User: The target is a STAS-like domain-containing protein from Sphingobacteriaceae.

Target sequence: MELKVVDVIKSDVALSPEPAHLLYQEIRNIVRNKNVAIIDFSKVQILSTAFLNSAIGRLYSDFSSEELNEYLKIVNLADDDKNLLRKVIKRAKEYFADKDSFDKKIGDRYDQ

Starting minibinder: SPEEDADEVLEQLRKKIKKSPSEDPKRMMRIISQVKEFLKARMLEEQLKKLKEIKKEYKKLLKENKIQ

Predicted starting complex, target first:
């Protein structure tokens, strides 16, 4: 399923977490149903890290990196904005890798 | 941080006004206004000063492109 960012947030300015939450909800529903979400950034004029954290980074709290690699596709992102997205995804993965490591330590203690 | 995020947005805006300053001035002025509201909502006074200077630079570039 294709989601055009400008249509979902009704703007070509992707700055604030509130519009980002709308996009996050749409993606979560598609991925939850095991469908591929294609997120189209065409015509987005300005894009903030805050927006990307709230819309894309937040998905890593709901899904594994492997699930998102399979079901989440980003298209038409400007080259300069690709660097912003890479940083957002890296930080989200690192945060949830630390959380996963903590959960594994608890599980190991129970196995004793 | 909110300040670093805002400075990244301002840098995107600087690049945008320099790349094609006369292409769509109405859209550019709307974008500048929306960035202003974003900064005001977060009380980022230093970034608001930077935006004011970017807006002055944009208006100067518009005049220069009309002359050239």
């Amino acid at each position: 399923m294709e989601l055009k960012v400008v249509d979902v947030i009704k703007s070509d300015v992707a700055l604030s977490p509130e519009p980002a939450h709308l996009l996050y909800q749409e993606i979560r529903n598609i991925v939850r149903n095991k469908n591929v979400a294609i997120i189209d950034f065409s015509k987005v004029q300005i894009l903030s890290t805050a927006f990307l954290n709230s819309a894309i980074g937040r998905l890593y709290s709901d899904f594994s990196s492997e699930e998102l690699n399979e079901y989440l596709k980003i298209v038409n992102l400007a080259d300069d904005d690709k660097n912003l997205l890479r940083k957002v995804i890296k930080r989200a993965k690192e945060y949830f890798a630390d959380k996963d490591s903590f959960d594994k330590k608890i599980g190991d203690r129970y196995d004793q | 941080s909110p300040e670093e995020d805002a400075d990244e947005v301002l840098e995107q805006l600087r690049k945008k006004i320099k790349k094609s300053p006369s292409e769509d001035p109405k859209r550019m002025m709307r974008i500048i206004s929306q960035v202003k509201e974003f900064l005001k909502a977060r009380m980022l006074e230093e970034q608001l000063k930077k935006l004011k200077e970017i807006k002055k630079e944009y208006k100067k570039l518009l005049k220069e492109n009309k002359i050239q």

Advisor: All structures and binding outcomes here are computational estimates, and none has been measured.

User: The starting design is our reference. In its first helix, Asp5 rests against target Thr49 and Lys15 forms a salt bridge with target Asp80. What is the net effect of Asp5Glu+Lys15Glu?

Advisor: A net loss in predicted binding. Glu5 reaches target Ala50 instead, and Glu15 finds no lasting partner. Putting a negative charge near Asp80 plausibly costs something, but the two mutations share the result.

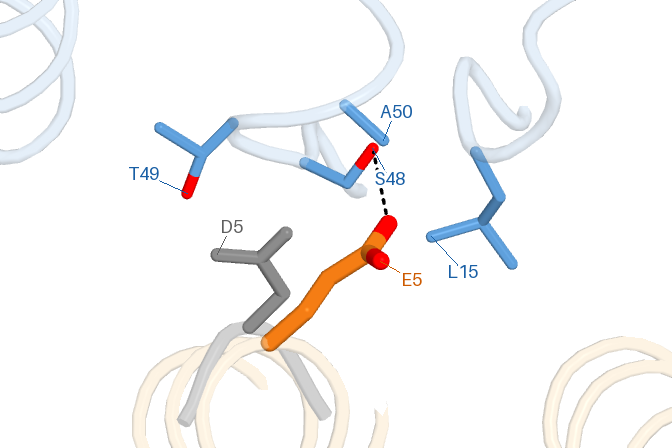
Asp5Glu near target Ser48, Thr49 and Ala50, with the old side chain gray, the new one orange and target residues blue. These views use one predicted model apiece and draw its polar contacts as dashes; some don't hold up in repeat predictions, and the text doesn't count them.

User: In the binder's second helix, Arg30 pairs with target Asp12, while Arg42 only grazes target Ser16 and Pro17. Does Arg30Ile+Arg42Phe reduce affinity?

Advisor: Yes, predicted affinity falls sharply. Phe42 lies against Pro17, but Ile30 has no steady contact, and binder Arg27 takes over the salt bridge to Asp12. That replacement may be a poor one, though either mutation could be responsible.

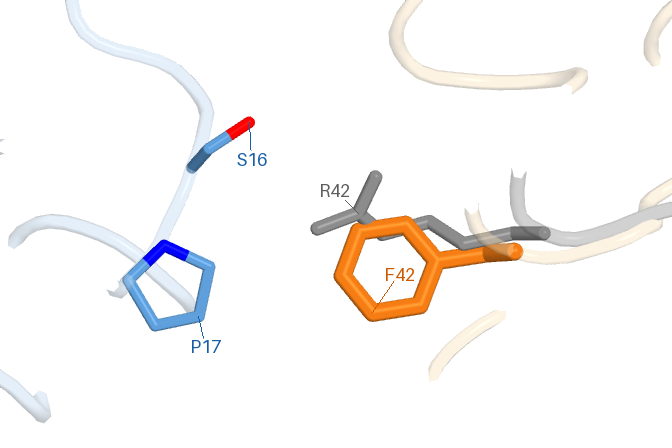
Arg42Phe beside target Ser16 and Pro17.

User: Explain briefly how Lys15Arg changes binding, given the lysine's salt bridge to target Asp80.

Advisor: It leaves predicted binding about as is. Arg15 makes the same bridge, so either long, positive side chain seems to serve. The reference stays unchanged.

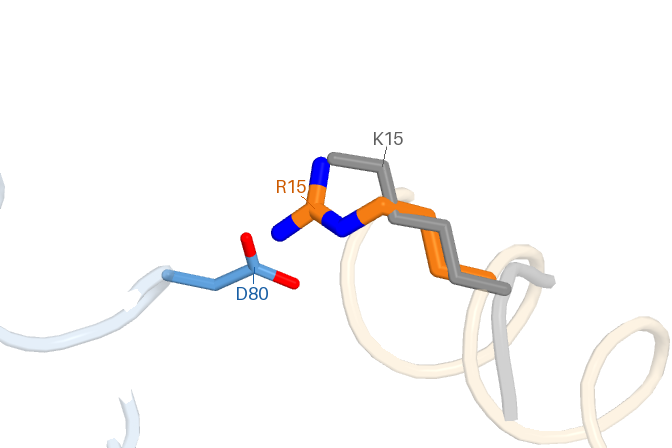
Lys15Arg beside target Asp80.

User: Binder Leu13, in the first helix, brushes target Ile46, and Arg42 brushes target Ser16 and Pro17. Does Leu13Phe+Arg42Val help or hurt?

Advisor: It hurts badly in the prediction. Phe13 makes fuller contact with Ile46, while Val42 loses touch with the target. The contacts don't explain so large a drop, although a bulky ring or a beta-branched valine could unsettle the binder's helices.

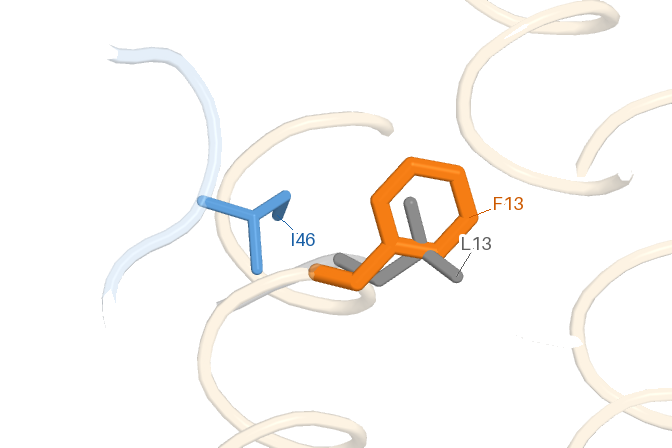
Leu13Phe beside target Ile46.

User: What is the net effect of Arg30Phe alone, replacing the arginine that pairs with target Asp12?

Advisor: A net loss in modelled binding. Phe30 only skims target Val13. Binder Arg27 again picks up Asp12, and binder Val9 and Gln12 meet target Ile46, without making up the difference. This acidic spot seems to prefer a positive partner at position 30.

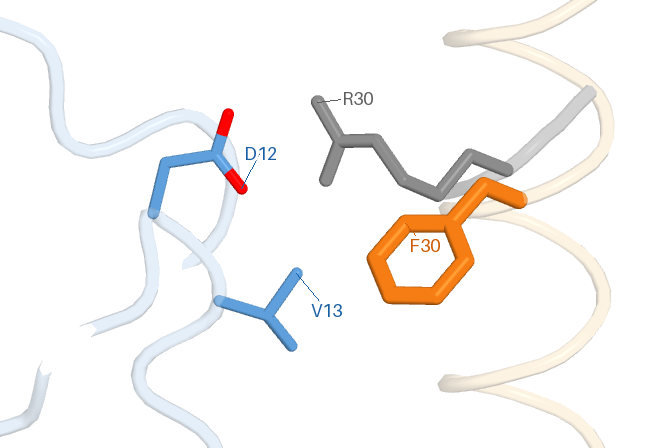
Arg30Phe near target Asp12 and Val13.

User: Binder Arg27, in the second helix, makes only glancing contact with target Asp12 and Gln45. Does Arg27Lys reduce affinity?

Advisor: No, predicted affinity seems steady. Lys27 settles against Gln45 and preserves the positive charge, probably a minor change at the edge of the interface. It isn't carried forward.

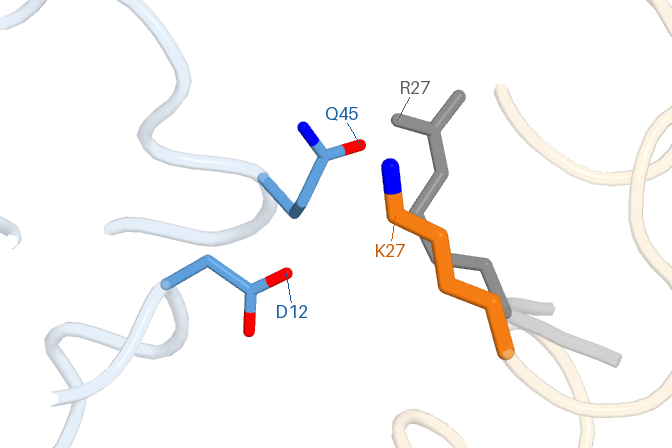
Arg27Lys near target Asp12 and Gln45.

User: Binder Asp5 sits against target Thr49, and Phe38, in the second helix, against target Leu15. How does Asp5Tyr+Phe38Met change binding?

Advisor: It severely erodes predicted binding. Tyr5 contacts target Pro17 and Ala50, while Met38 just grazes target Leu15 and Ser16. Binder Gln12 loses its hydrogen bond to the backbone of target Leu47, Lys15 its bridge to target Asp80, and Lys16 its packing against target Gln45. Such scattered losses suggest that the whole binder shifts, and either mutation could contribute.

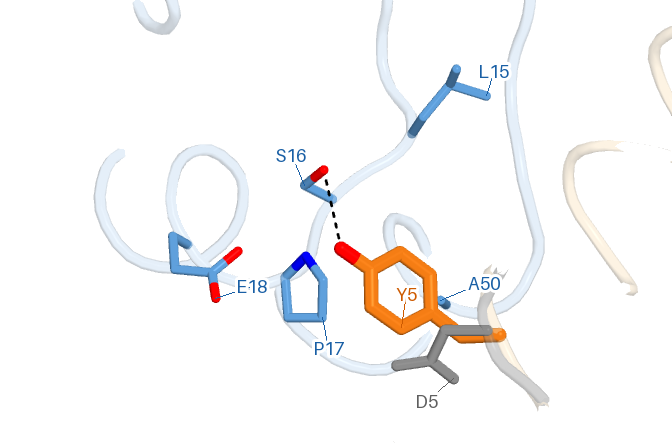
Asp5Tyr near target Leu15, Pro17 and Ala50, with the old binder laid onto the new pose.

User: Binder Arg27 brushes target Asp12 and Gln45, and Ile31, a helical turn along, nestles against target Gln45 and Ile46. Does Arg27Ala+Ile31Met help or hurt?

Advisor: It is predicted to hurt. Ala27 has no stable contact, while Met31 keeps the isoleucine's partners. Binder Lys16 gains contact with target Ile46 and Gln34 hydrogen-bonds to target Ser11, but the Lys15 bridge to target Asp80 goes. The cost might lie in the removed charge or in methionine's greater flexibility.

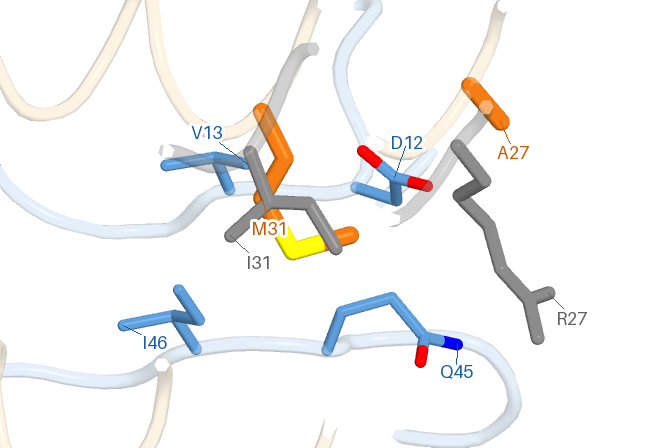
Arg27Ala+Ile31Met near target Asp12, Val13, Gln45 and Ile46.

User: Binder Glu8, in the first helix, hydrogen-bonds to target Thr49. What is the net effect of Glu8Pro?

Advisor: Essentially no net effect on predicted binding, so the reference stands. Pro8 meets target Leu84, and binder Asp5 now hydrogen-bonds to Thr49. Proline usually strains a helix, but these contacts may compensate, and the glutamate appears dispensable.

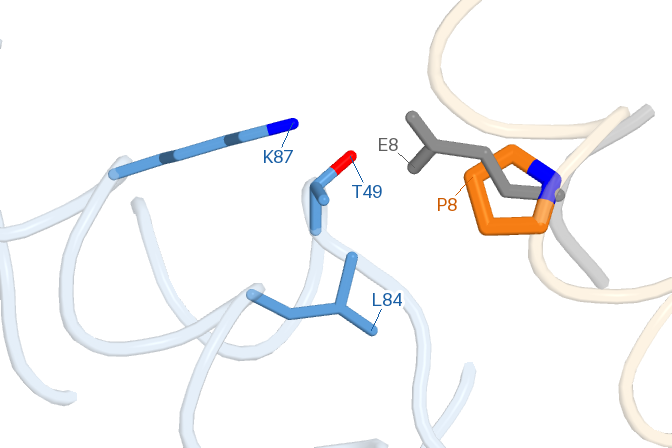
Glu8Pro near target Thr49, Leu84 and Lys87.

User: Does Asp5Phe alone reduce affinity, where the aspartate rests against target Thr49?

Advisor: Yes, computed affinity drops a long way. Phe5 touches target Thr49 and Ala50, and binder Lys15 loses target Asp80. Those first two residues begin a target helix, where exposed backbone NH groups often suit a small hydrogen-bond acceptor. A ring can't fill that role, which also fits the tyrosine design.

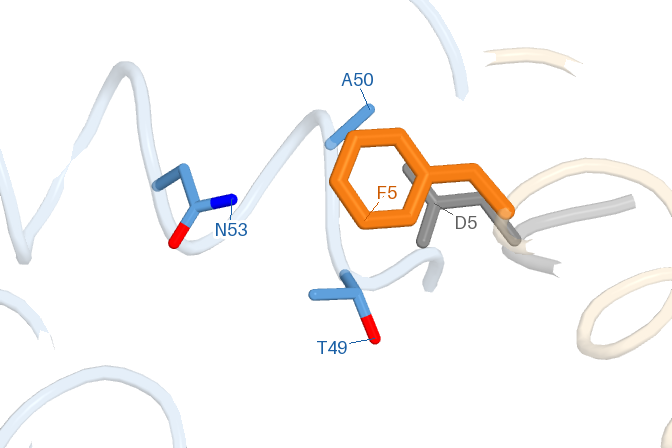
Asp5Phe near target Thr49, Ala50 and Asn53.

User: How does Arg42Asn change binding, given the arginine's light contact with target Ser16 and Pro17?

Advisor: It leaves modelled binding much as it is, and isn't kept. Asn42 makes no persistent contact, so the arginine seems to contribute little. The bridge from binder Lys15 to target Asp80 disappears here too, suggesting that its loss alone can't explain the earlier declines.

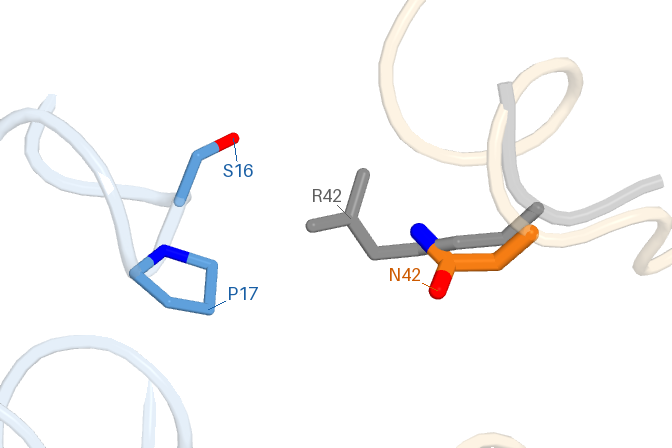
Arg42Asn beside target Ser16 and Pro17.

User: Binder Gln12, in the first helix, hydrogen-bonds to the backbone of target Leu47, and Arg42 skims target Ser16 and Pro17. Does Gln12Trp+Arg42Ile help or hurt?

Advisor: It hurts greatly in the prediction. The binder can't be placed reliably, so there are no trustworthy new contacts to describe. Tryptophan may be too bulky for the glutamine's site, but Ile42 could also play a part.

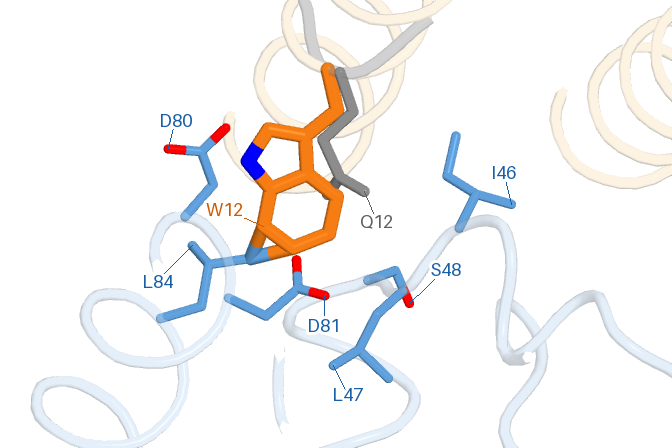
Gln12Trp near target Ile46, Leu47, Asp81 and Leu84.

User: What is the net effect of Gln12Phe alone, at the residue that bonds to target Leu47's backbone?

Advisor: A net loss in predicted binding. Phe12 and binder Val9 both lean on target Ile46, but the ring cannot supply that hydrogen bond. Extra nonpolar contact seems a poor trade for leaving a backbone group without its partner.

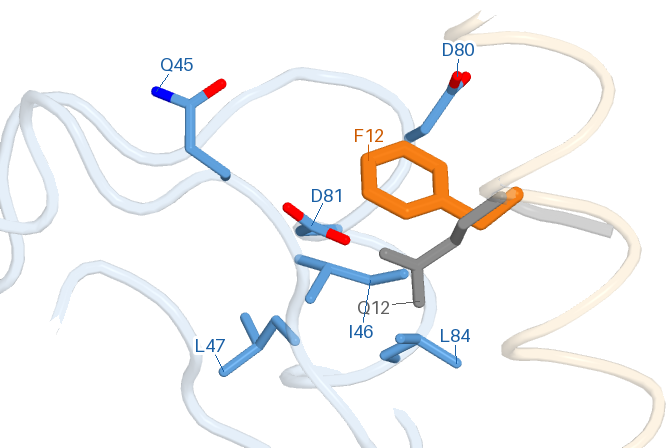
Gln12Phe near target Ile46, Leu47 and Asp81.

User: Take binder Gln12, with its bond to target Leu47, together with Ile31, which lies against target Gln45 and Ile46. Does Gln12Glu+Ile31Ala reduce affinity?

Advisor: Yes, predicted affinity decreases steeply. Glu12 sits close to the like charge of target Asp81, and Ala31 retains only Gln45. Binder Lys16 trades its hydrogen bond to Gln45 for contact with Ile46 and a bridge to Asp81, Lys19 replaces Lys15 at target Asp80, and Val9 leaves target Ser48. Repulsion and thinner packing are both plausible causes.

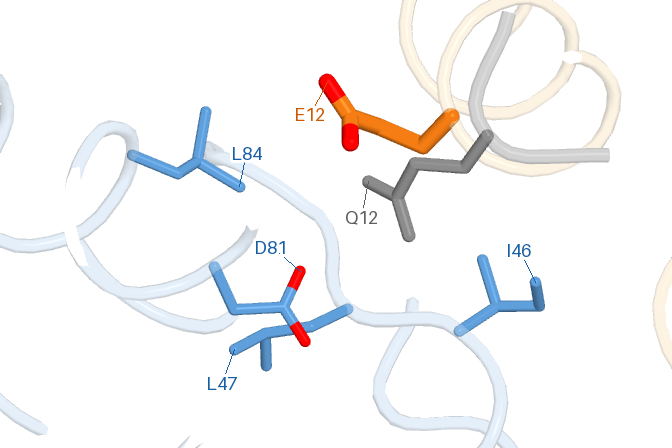
Gln12Glu near target Leu47, Asp81 and Leu84.

User: How does Arg30Met change binding, in place of the arginine bridging to target Asp12?

Advisor: It erodes predicted binding. Met30 holds no steady contact, although binder Arg27 pairs with Asp12 and Ile31 reaches target Val13. Methionine is long and flexible like arginine, so with isoleucine and phenylalanine in mind, charge looks like the missing ingredient.

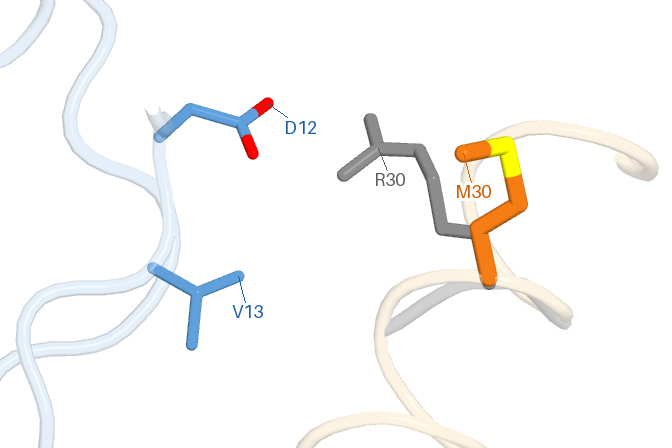
Arg30Met near target Asp12 and Val13.

User: Binder Val9, in the first helix, tucks against target Leu15 and Ser48. Does Val9Ala help or hurt?

Advisor: It hurts, according to the prediction. Ala9 keeps only Leu15. Binder Glu8 touches Ser48 and bonds to the backbone of target Thr49, Gln12 meets target Ile46, and Lys15 lets go of target Asp80. The smaller side chain probably leaves a gap that these adjustments can't fill.

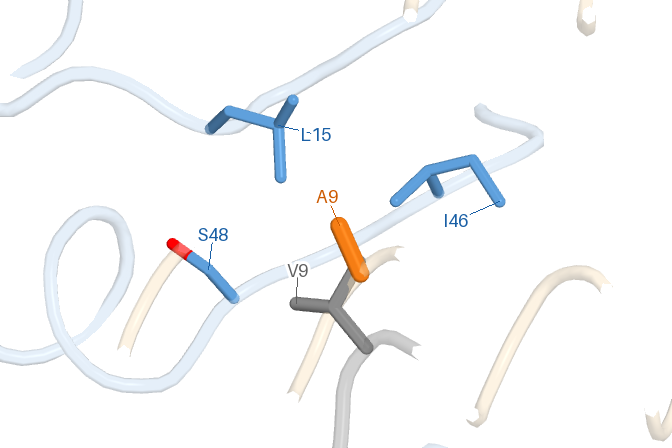
Val9Ala near target Leu15, Ile46 and Ser48.

User: In the binder's second helix, Val35 just reaches target Leu15, and Phe38 rests against it. What is the net effect of Val35Ile+Phe38Trp?

Advisor: A net gain in predicted binding, making this the new reference. Ile35 contacts target Ile46. Trp38 covers target Leu15 and Ser48 and hydrogen-bonds to Leu15's backbone, which its ring NH permits and phenylalanine cannot do. Binder Asp5 also touches Ser48 and bonds to target Thr49, while Val9 gains Ile46. The larger side chains seem to fill the space between the target's loops better, though neither can be credited alone.

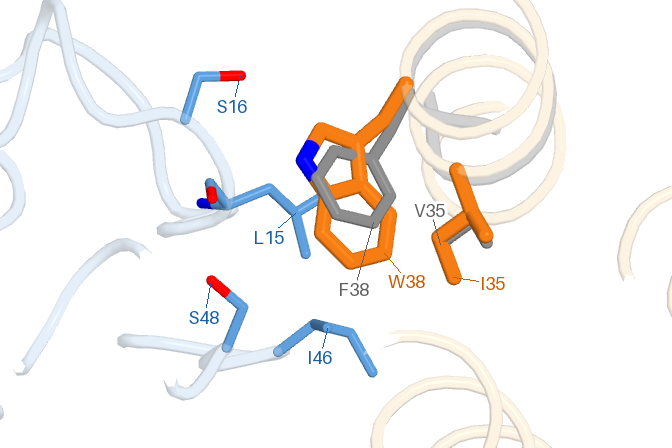
Val35Ile+Phe38Trp near target Leu15, Ser16, Ile46 and Ser48.

User: In this reference, binder Glu8 only brushes target Leu84. Does adding Glu8Asn reduce affinity?

Advisor: No, predicted affinity increases, and the mutation is kept. Asn8 sits more snugly against Leu84. A shorter, neutral side chain may suit that nonpolar neighbor, especially with binder Asp5 already bonding to target Thr49. Proline reached Leu84 without a gain in the earlier reference, so that contact is probably not the whole explanation.

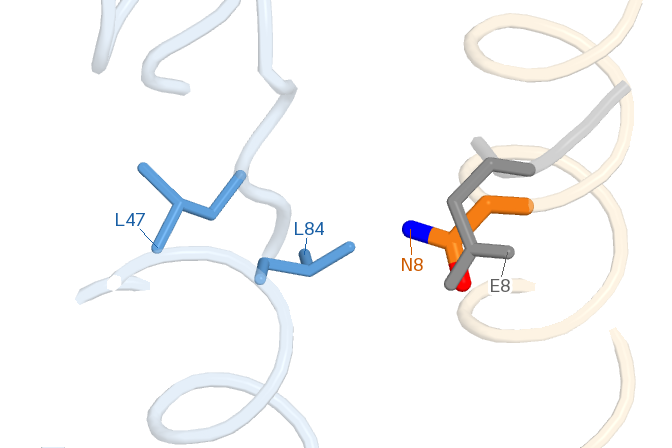
Glu8Asn beside target Leu47 and Leu84.

User: Which design comes out best, and what does this target want from a binder?

Advisor: The best in these predictions is the starting design with Glu8Asn+Val35Ile+Phe38Trp: SPEEDADNVLEQLRKKIKKSPSEDPKRMMRIISQIKEWLKARMLEEQLKKLKEIKKEYKKLLKENKIQ

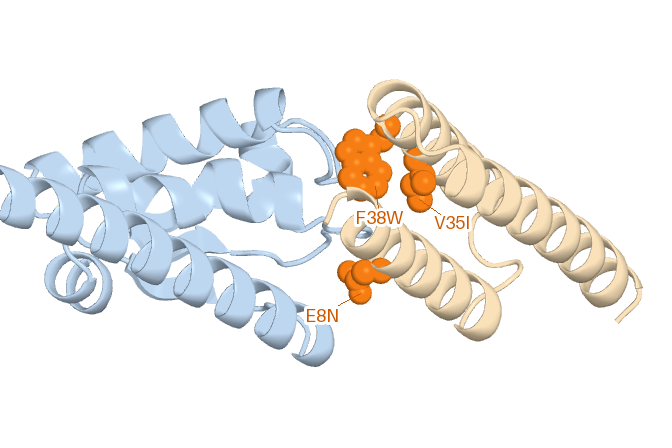
The final complex, with the target pale blue, the binder pale orange and the side chains that differ from the start as orange spheres.

The predictions favor a well-filled nonpolar center, with binder Val9, Ile31, Ile35 and Trp38 covering the target loops that carry Leu15 and Ile46. Ile35 and Trp38 are supported as a pair, and shrinking Val9 is unfavorable.

They also favor polar groups that meet the target's backbone: binder Gln12 at Leu47, Trp38 at Leu15, and Asp5 at Thr49 and Ala50. The small, neutral Asn8 suits the spot beside target Leu84. Around the rim, binder Lys16 meets target Gln45, Gln34 meets target Val13, and positive side chains face the target's aspartates. Arg30 at Asp12 appears important, while the bridge from lysine or arginine at position 15 to Asp80 seems more expendable.

The predictions argue against aromatic rings at binder positions 5 and 12 and nonpolar replacements for Arg30. Less certainly, because those mutations came in pairs, they disfavor acidic residues facing target Asp80 and Asp81, and hydrophobic residues at binder position 42.